The surface that the binder covers is built around an exposed edge strand of the target, where backbone groups are free to pair with a strand from a partner. Greasy side chains lie alongside it, flanked by charged and polar residues and loops. The target is an ImmA/IrrE family metallo-endopeptidase from Aerococcaceae, and the binder is a 70-residue minibinder. Both the structures and the outcomes described here were computed; nothing was measured.

Target sequence: MRYETIEKAVEKAFKLAESYEPYKIAKNNDVDILDIPLDFDTFGMTIRNHRHSSIILNSLIHENLREFVLCHELGHIFLHKQASTPFMRSVGAPSQVLKIEAEANRFAFELLRNQYEELDFMTKDQIVDYFQLPKYMKDYI
Starting binder sequence: MKNLTKKERIKEIVKKGIEALEIAVELGIDKERAEELIDILKNVDKAKELDEGAIEVKNEKGETIEIRIH

The predicted pose of the binder on its target:
């Protein structure tokens, strides 16, 4: 199985929702989002079956980071849906990148760049600082 | 402090998530969705570990549901 290119996946997400806004994309793709407080240093939880995905986002994290986390999870939905067997999903820490997690990160930045034109005028350091991300995340911009 | 395995840590996070969802139900915040997620997550003690950050549960209809923690 081969993954779609990042640009094609973002284009597909946009065409289906007629928007780059991640909450609209989720709504149009049968993805429910709940923002609730979580007690641990956990960014969120994805609950997925064959037909439906729900994303719980930790309402206690910074709103910009929360938006990035949502875009990252949408990346899994659009890039990895056909490869949804358990061993194809990454569980690495955010600082560690498997191919699947790298693709989700690249999807997230591509989607956000299309949503926010001002990102084209920012350095990579400024972008990761804006989303409250570690410096190594620059590798995916 | 590492008193828990990764599977046990995921289960603890899910149980805390259930508590948060129950509060959301009590407050009427996304009540229907919160109730649906509680029903899915309440079987976490019977979950199978898939990999380091994900578990699998089955609902009453035998449908496989994947839960991933970030």
């Amino acid at each position: 199985m081969r993954y779609e290119t990042i640009e094609k996946a973002v284009e597909k997400a946009f065409k289906l929702a007629e928007s780059y806004e991640p909450y609209k994309i989720a709504k149009n793709n049968d993805v429910d989002i709940l923002d609730i407080p979580l007690d641990f240093d956990t960014f969120g939880m994805t609950i997925r079956n064959h037909r439906h995905s729900s994303i719980i986002l930790n309402s206690l994290i910074h709103e910009n980071l929360r938006e990035f986390v949502l875009c990252h999870e949408l990346g899994h939905i659009f890039l990895h849906k056909q490869a949804s067997t358990p061993f194809m999903r990454s569980v690495g820490a955010p600082s560690q990148v498997l191919k699947i997690e790298a693709e989700a990160n690249r999807f997230a930045f591509e989607l956000l760049r299309n949503q926010y034109e001002e990102l084209d005028f920012m350095t990579k350091d400024q972008i990761v600082d804006y989303f409250q991300l570690p410096k190594y995340m620059k590798d995916y911009i | 402090m590492k008193n828990l395995t990764k599977k046990e840590r995921i289960k603890e996070i899910v149980k805390k998530g259930i508590e948060a969802l129950e509060i959301a139900v009590e407050l009427g915040i996304d009540k229907e969705r919160a109730e649906e997620l509680i029903d899915i997550l309440k079987n976490v003690d019977k979950a199978k570990e898939l990999d380091e950050g994900a578990i699998e549960v089955k609902n009453e209809k035998g449908e496989t549901i994947e839960i991933r923690i970030h």

In the starting model, the binder's last strand paired with the target's edge strand: the backbones of Glu66, Arg68 and His70 bonded to target Arg48, Thr46 and Phe43/Gly44. Binder Ile67 and Ile69 covered target Met45, with Ile67 also reaching Ile47. From the helices, Leu21 and Leu37 filled the greasy patch around target Leu34, Ile36, Ile47 and Ile56, while Arg33 formed a salt bridge with target Asp32.

The first variant carried I65V. Ile65, in the binder's last strand, only grazed target Ile47, Arg48 and Asn49. The mutation was predicted to leave the binder's hold neither tighter nor looser, so the best design so far stayed as it was. Val65 kept the same light contacts, as might be expected from a side chain just slightly smaller and equally greasy.

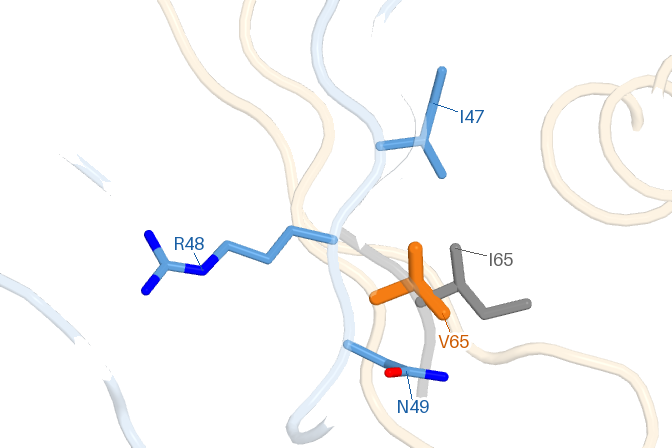
Close-up of I65V with target Ile47, Arg48 and Asn49 (old side chain gray, new one orange, target residues blue). These views use one predicted model apiece and draw its polar contacts as dashes; the text goes by what most predictions agree on, which may be fewer bonds.

Next came E12D, on the binder's first helix, where Glu12 had no lasting contact with the target. In the modelled complex this variant bound as favorably as the best design so far, which was kept. Asp12 made no lasting contact either. Leu37 lost its contact with target Ser54, but the charge at position 12 was preserved, and the site probably lies too far out to matter much.

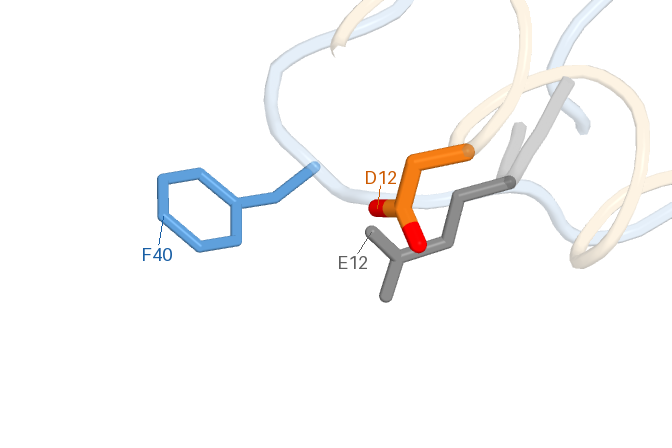
Close-up of E12D, with target Phe40 drawn.

R68H changed a strand residue whose backbone bonded to target Thr46 and whose positive side chain sat near target Arg89, a like charge. The mutation was predicted to be destabilizing for binding, and it was not carried forward. The model gave no trustworthy placement for His68, so its contacts cannot be described. One possible reason is the loss of arginine's long, fully charged side chain.

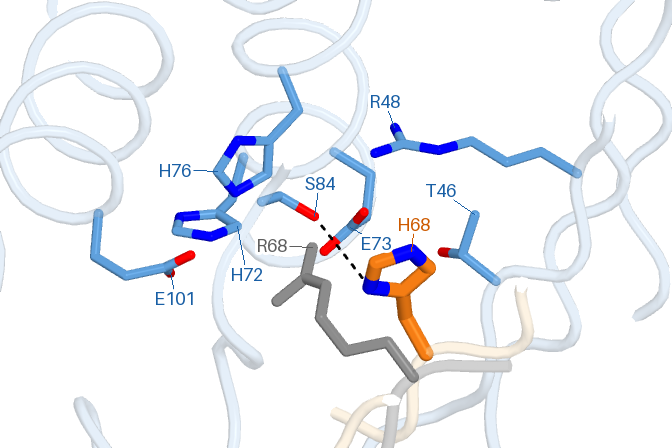
Close-up of R68H with target Thr46, Arg48, His72, Glu73, His76, Ser84 and Glu101.

K16L replaced a first-helix lysine that lightly touched target Asp39. The variant was expected to bind as before, and the best design so far did not change. Leu16 rested more fully against Asp39, but it gave up a positive charge beside an acidic residue; those two effects may have cancelled.

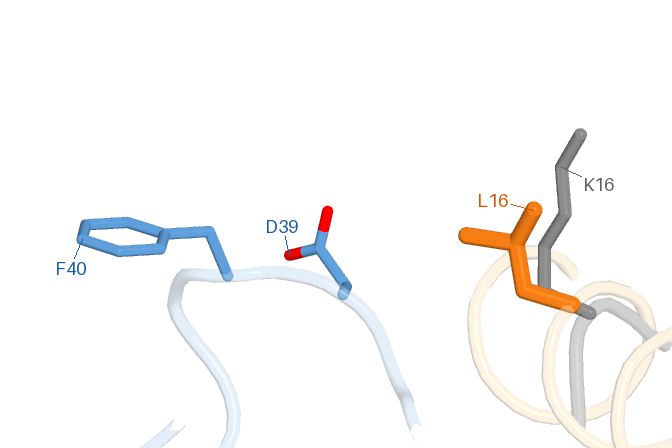
Close-up of K16L with target Asp39 and Phe40.

E12F put a large aromatic ring where Glu12 had made no lasting target contact. The binder's predicted hold was neither tighter nor looser, so this mutation was also left behind. Phe12 still touched nothing lastingly, although the binder shifted as a whole. Ala20 gained target Met45, Leu21 exchanged Ile36 for Ile47, and Ile23 took up Ile36, while Arg33 lost Asp32 and Leu37 lost Leu34. Gains and losses of this kind may have balanced.

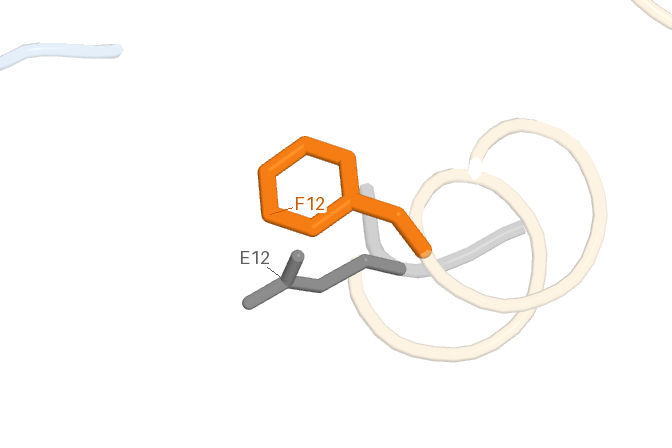
E12F, with the old binder laid onto the new pose; no target residue is close enough to be drawn.

E63Y lay near the start of the last strand, where Glu63 brushed target Asn49. In the modelled complex the variant bound less favorably than the best design so far, which was retained. Tyr63 had no reliable placement, so the contacts do not explain the result; a bulky ring may simply fit poorly there.

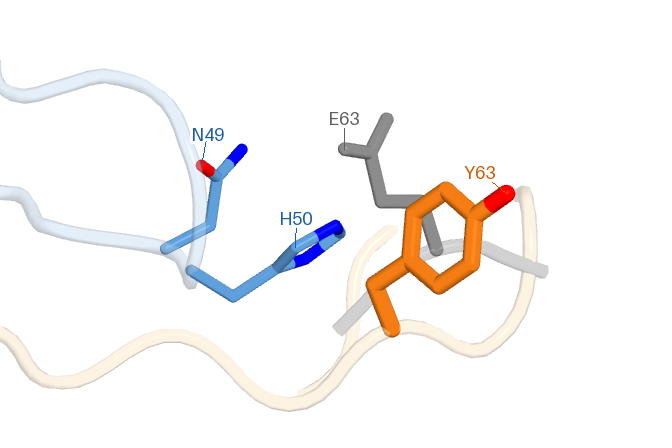
Close-up of E63Y with target Asn49 and His50.

I65L returned to the strand position that lightly touched target Ile47, Arg48 and Asn49. The mutation was predicted to be stabilizing for binding, and this variant became the best design so far. Leu65 now rested firmly on Ile47. The binder also shifted: Ala20 reached Met45, Leu21 moved from Ile36 to Ile47, and Ile23 covered Ile36, at the cost of Asp30's contact with Leu34 and Arg33's with Asp32. The likely reason is better greasy contact around Ile47, which valine had not provided.

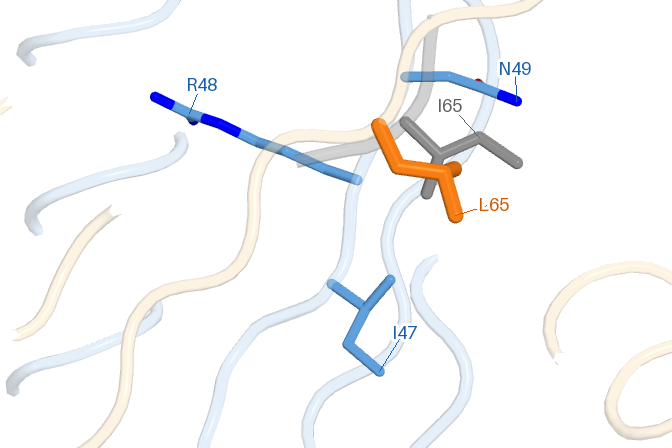
Close-up of I65L with target Ile47, Arg48 and Asn49.

On that new background, D30I altered a loop residue whose negative charge sat close to target Asp32. The binder was predicted to bind far more loosely, and the mutation was dropped. Ile30 did pack against target Leu34, and Ile13 gained Thr42, but the binder shifted again and lost Ala20's contact with Met45 and Leu21's with Ile47. Those greasy losses may account for part of the drop, though hardly for its size.

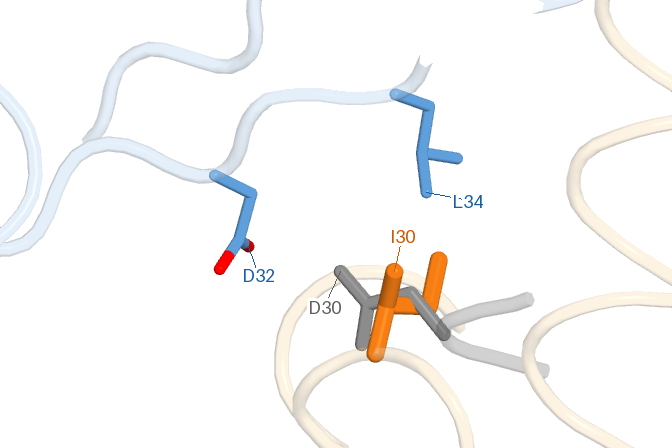
Close-up of D30I with target Asp32 and Leu34.

Another variant combined I23Q, L37F, R68K and I69T. Ile23 had covered target Ile36 and Pro37, Leu37 had covered Ile47, and Ile69 had covered Met45. Arg68 had paired through its backbone with Thr46, packed on His76 and formed a salt bridge with Glu101. The predicted hold on the target became far looser, so none of these mutations was kept. No new side chain could be placed with confidence. Putting polar groups at two greasy sites is a plausible cause, but the four changes cannot be separated.

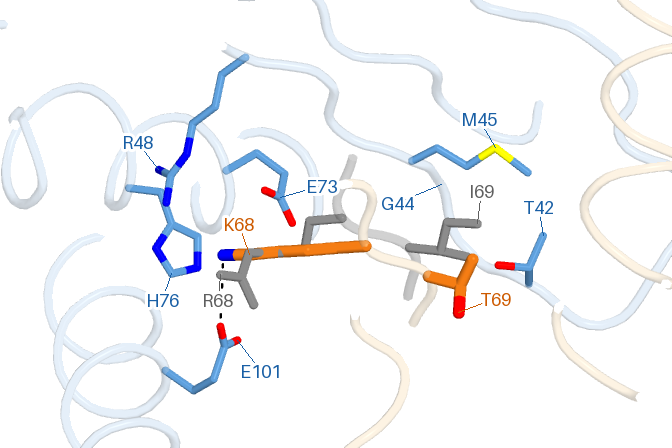
Close-up of R68K and I69T with target Thr42, Gly44, Met45, Arg48, Glu73, His76 and Glu101.

K16L was then tried on the improved background, where Lys16 lightly touched target Asp41, Thr42 and Met45. In the modelled complex it bound as favorably as the best design so far, which stayed in place. Leu16 kept only a light touch on Met45; elsewhere His70 gained packing on Glu73 and Arg68 lost His76. With so little contact before or after, a small effect is unsurprising.

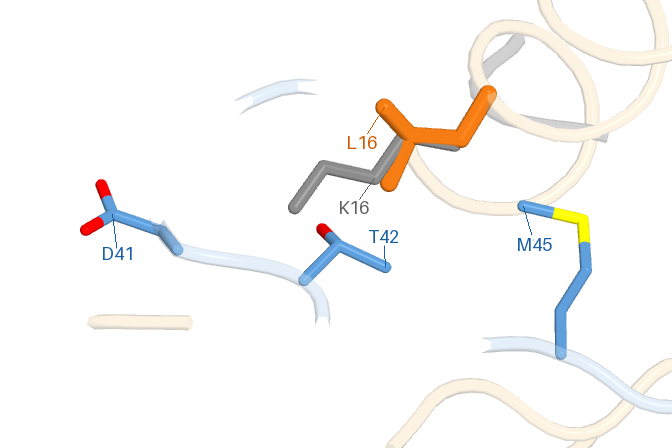
Close-up of K16L on the newer background with target Asp41, Thr42 and Met45.

K16R, R33F, K48D and R68K were combined next. Lys16 had the light contacts just described, Arg33 formed a salt bridge with target Asp32 and lay on His52, Lys48 lay against the like-charged Arg89, and Arg68 had its Thr46, His76 and Glu101 contacts. Together the mutations were predicted to be strongly destabilizing for binding, and they were set aside. The binder settled in a different pose: Arg16 bonded to His52, Phe33 packed on Thr42 and Phe87, Asp48 touched nothing lastingly, and the backbone of Lys68 paired with Asp35 instead of Thr46. Loss of the original strand pairing and of Arg33's salt bridge may have contributed, but no single mutation can be blamed.

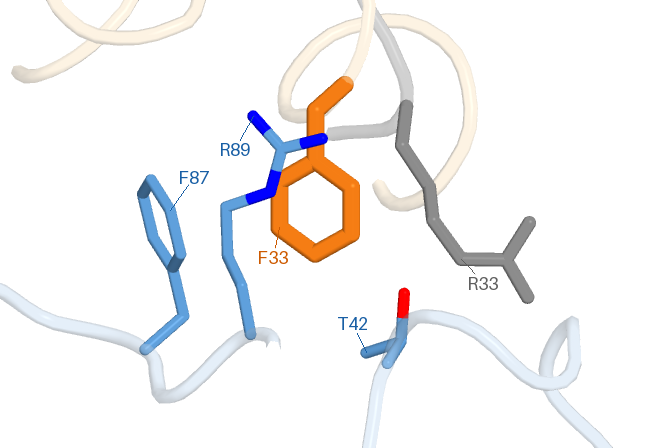
Close-up of R33F, with the old binder laid onto the new pose, and target Thr42, Phe87 and Arg89.

H70I changed the binder's last residue. His70 paired through its backbone with target Phe43 and Gly44, packed on His72 and hydrogen-bonded to Glu73. The variant was predicted to bind far more tightly and became the best design so far. Ile70 kept the backbone pairing with Gly44, added a bond from its backbone to Thr42, and packed across Phe43, Gly44, Met45, Thr46, Val69 and Glu73. A greasy side chain probably suits this largely nonpolar pocket better than histidine, even without the histidine's bond to Glu73.

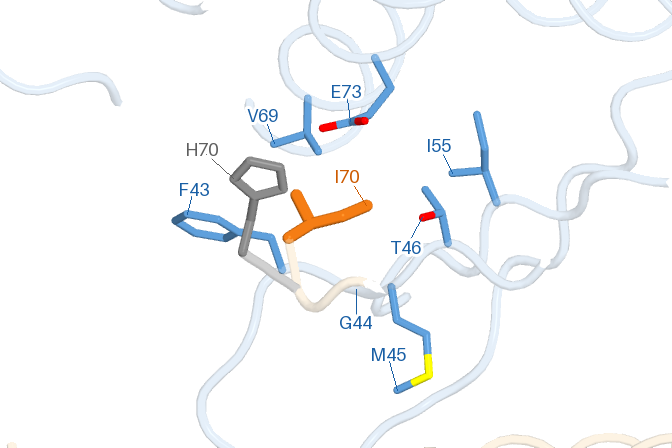
Close-up of H70I with target Phe43, Gly44, Met45, Thr46, Ile55, Val69 and Glu73.

The following variant joined K16L, G17A, D30E and A54S. Lys16 now packed on target Phe40, Gly17 grazed Met45, Asp30 sat near the like-charged Asp32, and Ala54 had no lasting contact. The predicted hold was tighter, and all four mutations were carried forward. Leu16 only grazed Met45, Ala17 touched Met45 and Ile47 lightly, Glu30 added packing on Leu34 while staying near Asp32, and Ser54 still touched nothing lastingly. These modest contacts do not show which mutation, or which combination, produced the gain.

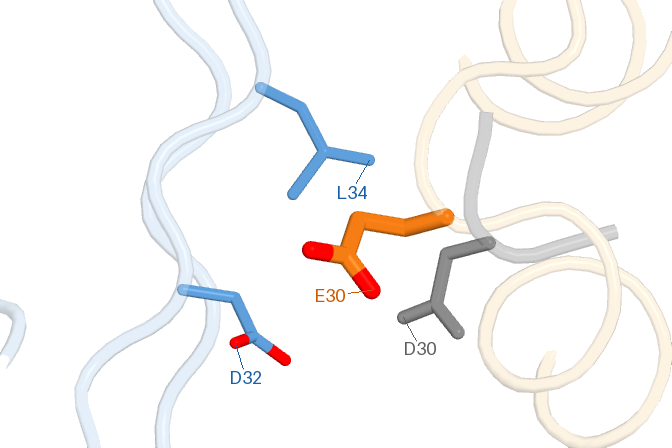
Close-up of D30E with target Asp32 and Leu34.

E30D reversed one of those four. Glu30 packed on target Leu34 despite the nearby charge of Asp32. In the modelled complex the variant bound as favorably as the best design so far, so Glu30 stayed. Asp30 lost the Leu34 contact, and Ala24 lost Ile36, without a predicted penalty. The longer acid therefore does not appear to explain the preceding gain by itself.

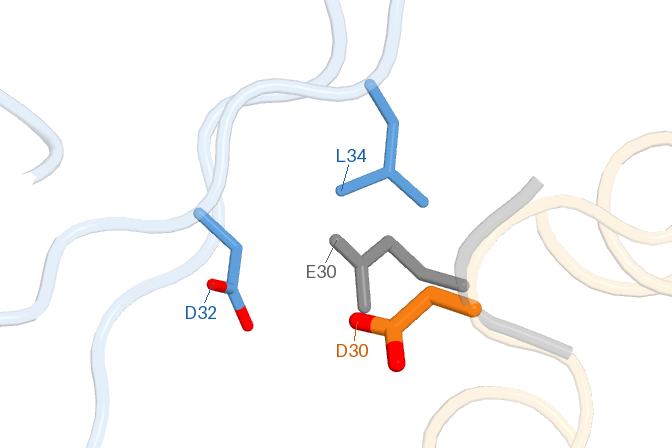
Close-up of E30D with target Asp32 and Leu34.

E66Q affected a strand residue that paired through its backbone with target Arg48 and also packed on it and formed a salt bridge with it. The mutation was predicted to be neutral for binding, and Glu66 was retained. Gln66 kept the backbone pairing, replaced the salt bridge with a hydrogen bond to Arg48, and packed on Pro86. Those substitutes may have made up for the lost charge.

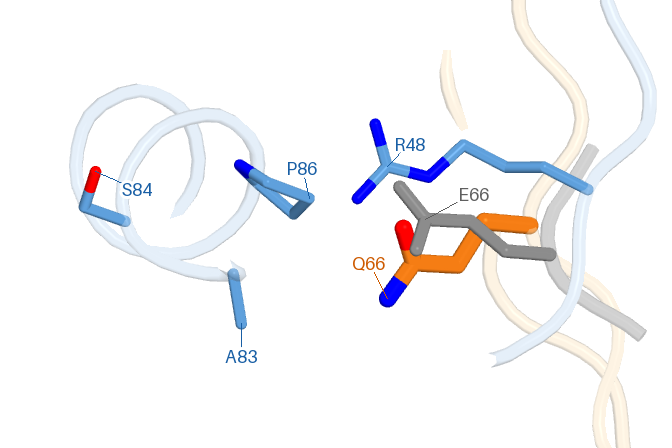
Close-up of E66Q with target Arg48, Ala83, Ser84 and Pro86.

L21F, R33H, T64I and E66R were also tested together. Leu21 packed on target Ile47 and Ile56, Arg33 on His52, and Thr64 grazed Arg48 and Asn49, while Glu66 had the Arg48 contacts just described. This variant was expected to bind about as before, and the best design so far stood. Phe21 added Leu34, His33 hydrogen-bonded to His52, Ile64 changed little, and Arg66 kept its backbone pairing but lost the salt bridge. Leu65 gained Asn49, while Ala20, Ala24 and Ile29 lost greasy contacts. Gains and losses may have offset one another, hiding the individual effects.

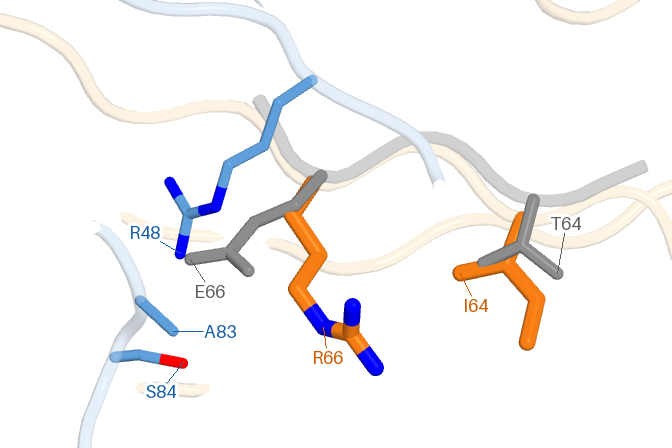
Close-up of E66R and T64I with target Arg48, Ala83 and Ser84.

The best design overall was therefore the variant that joined K16L, G17A, D30E and A54S to the earlier I65L and H70I. It was predicted to bind far more tightly than the starting binder.

Final binder sequence: MKNLTKKERIKEIVKLAIEALEIAVELGIEKERAEELIDILKNVDKAKELDEGSIEVKNEKGETLEIRII

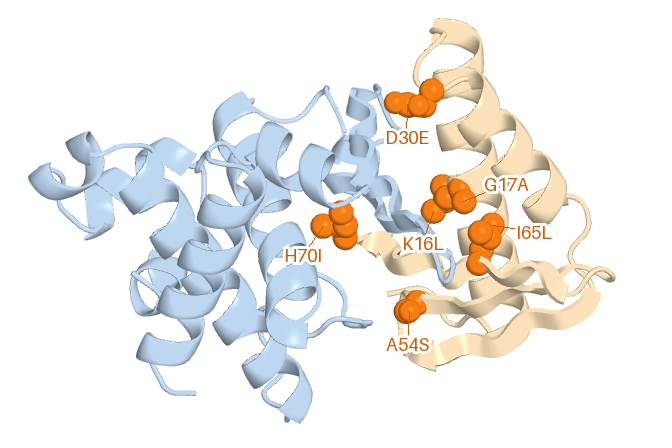
The whole final complex, with the target pale blue, the binder pale orange, and side chains that differ from the start shown as orange spheres.

The predictions favor a binder whose last strand pairs with the target's edge strand and whose greasy side chains cover Ile36, Met45, Ile47 and Ile56. Position 70 is the clearest lesson: isoleucine was strongly preferred to histidine beside Phe43, Met45 and Val69. At position 65, leucine was favored, while valine did no better than isoleucine.

Keep arginine at position 68, where histidine alone was predicted to weaken binding; lysine appeared only in poor combinations, so its own effect is unknown. Position 66 seems to need its backbone pairing more than a particular charge, since glutamine was tolerated, as was arginine within a combination. At position 30, aspartate and glutamate performed alike, but isoleucine should be avoided even though it reaches Leu34. Tyrosine at position 63 is also best avoided.

Positions 12 and 16 looked permissive: aspartate and phenylalanine were tolerated at the first, leucine at the second. Greasy residues at 23, 37 and 69 remain the cautious choice, because their replacements were tried only together. The separate contributions of Ala17 and Ser54 are still open.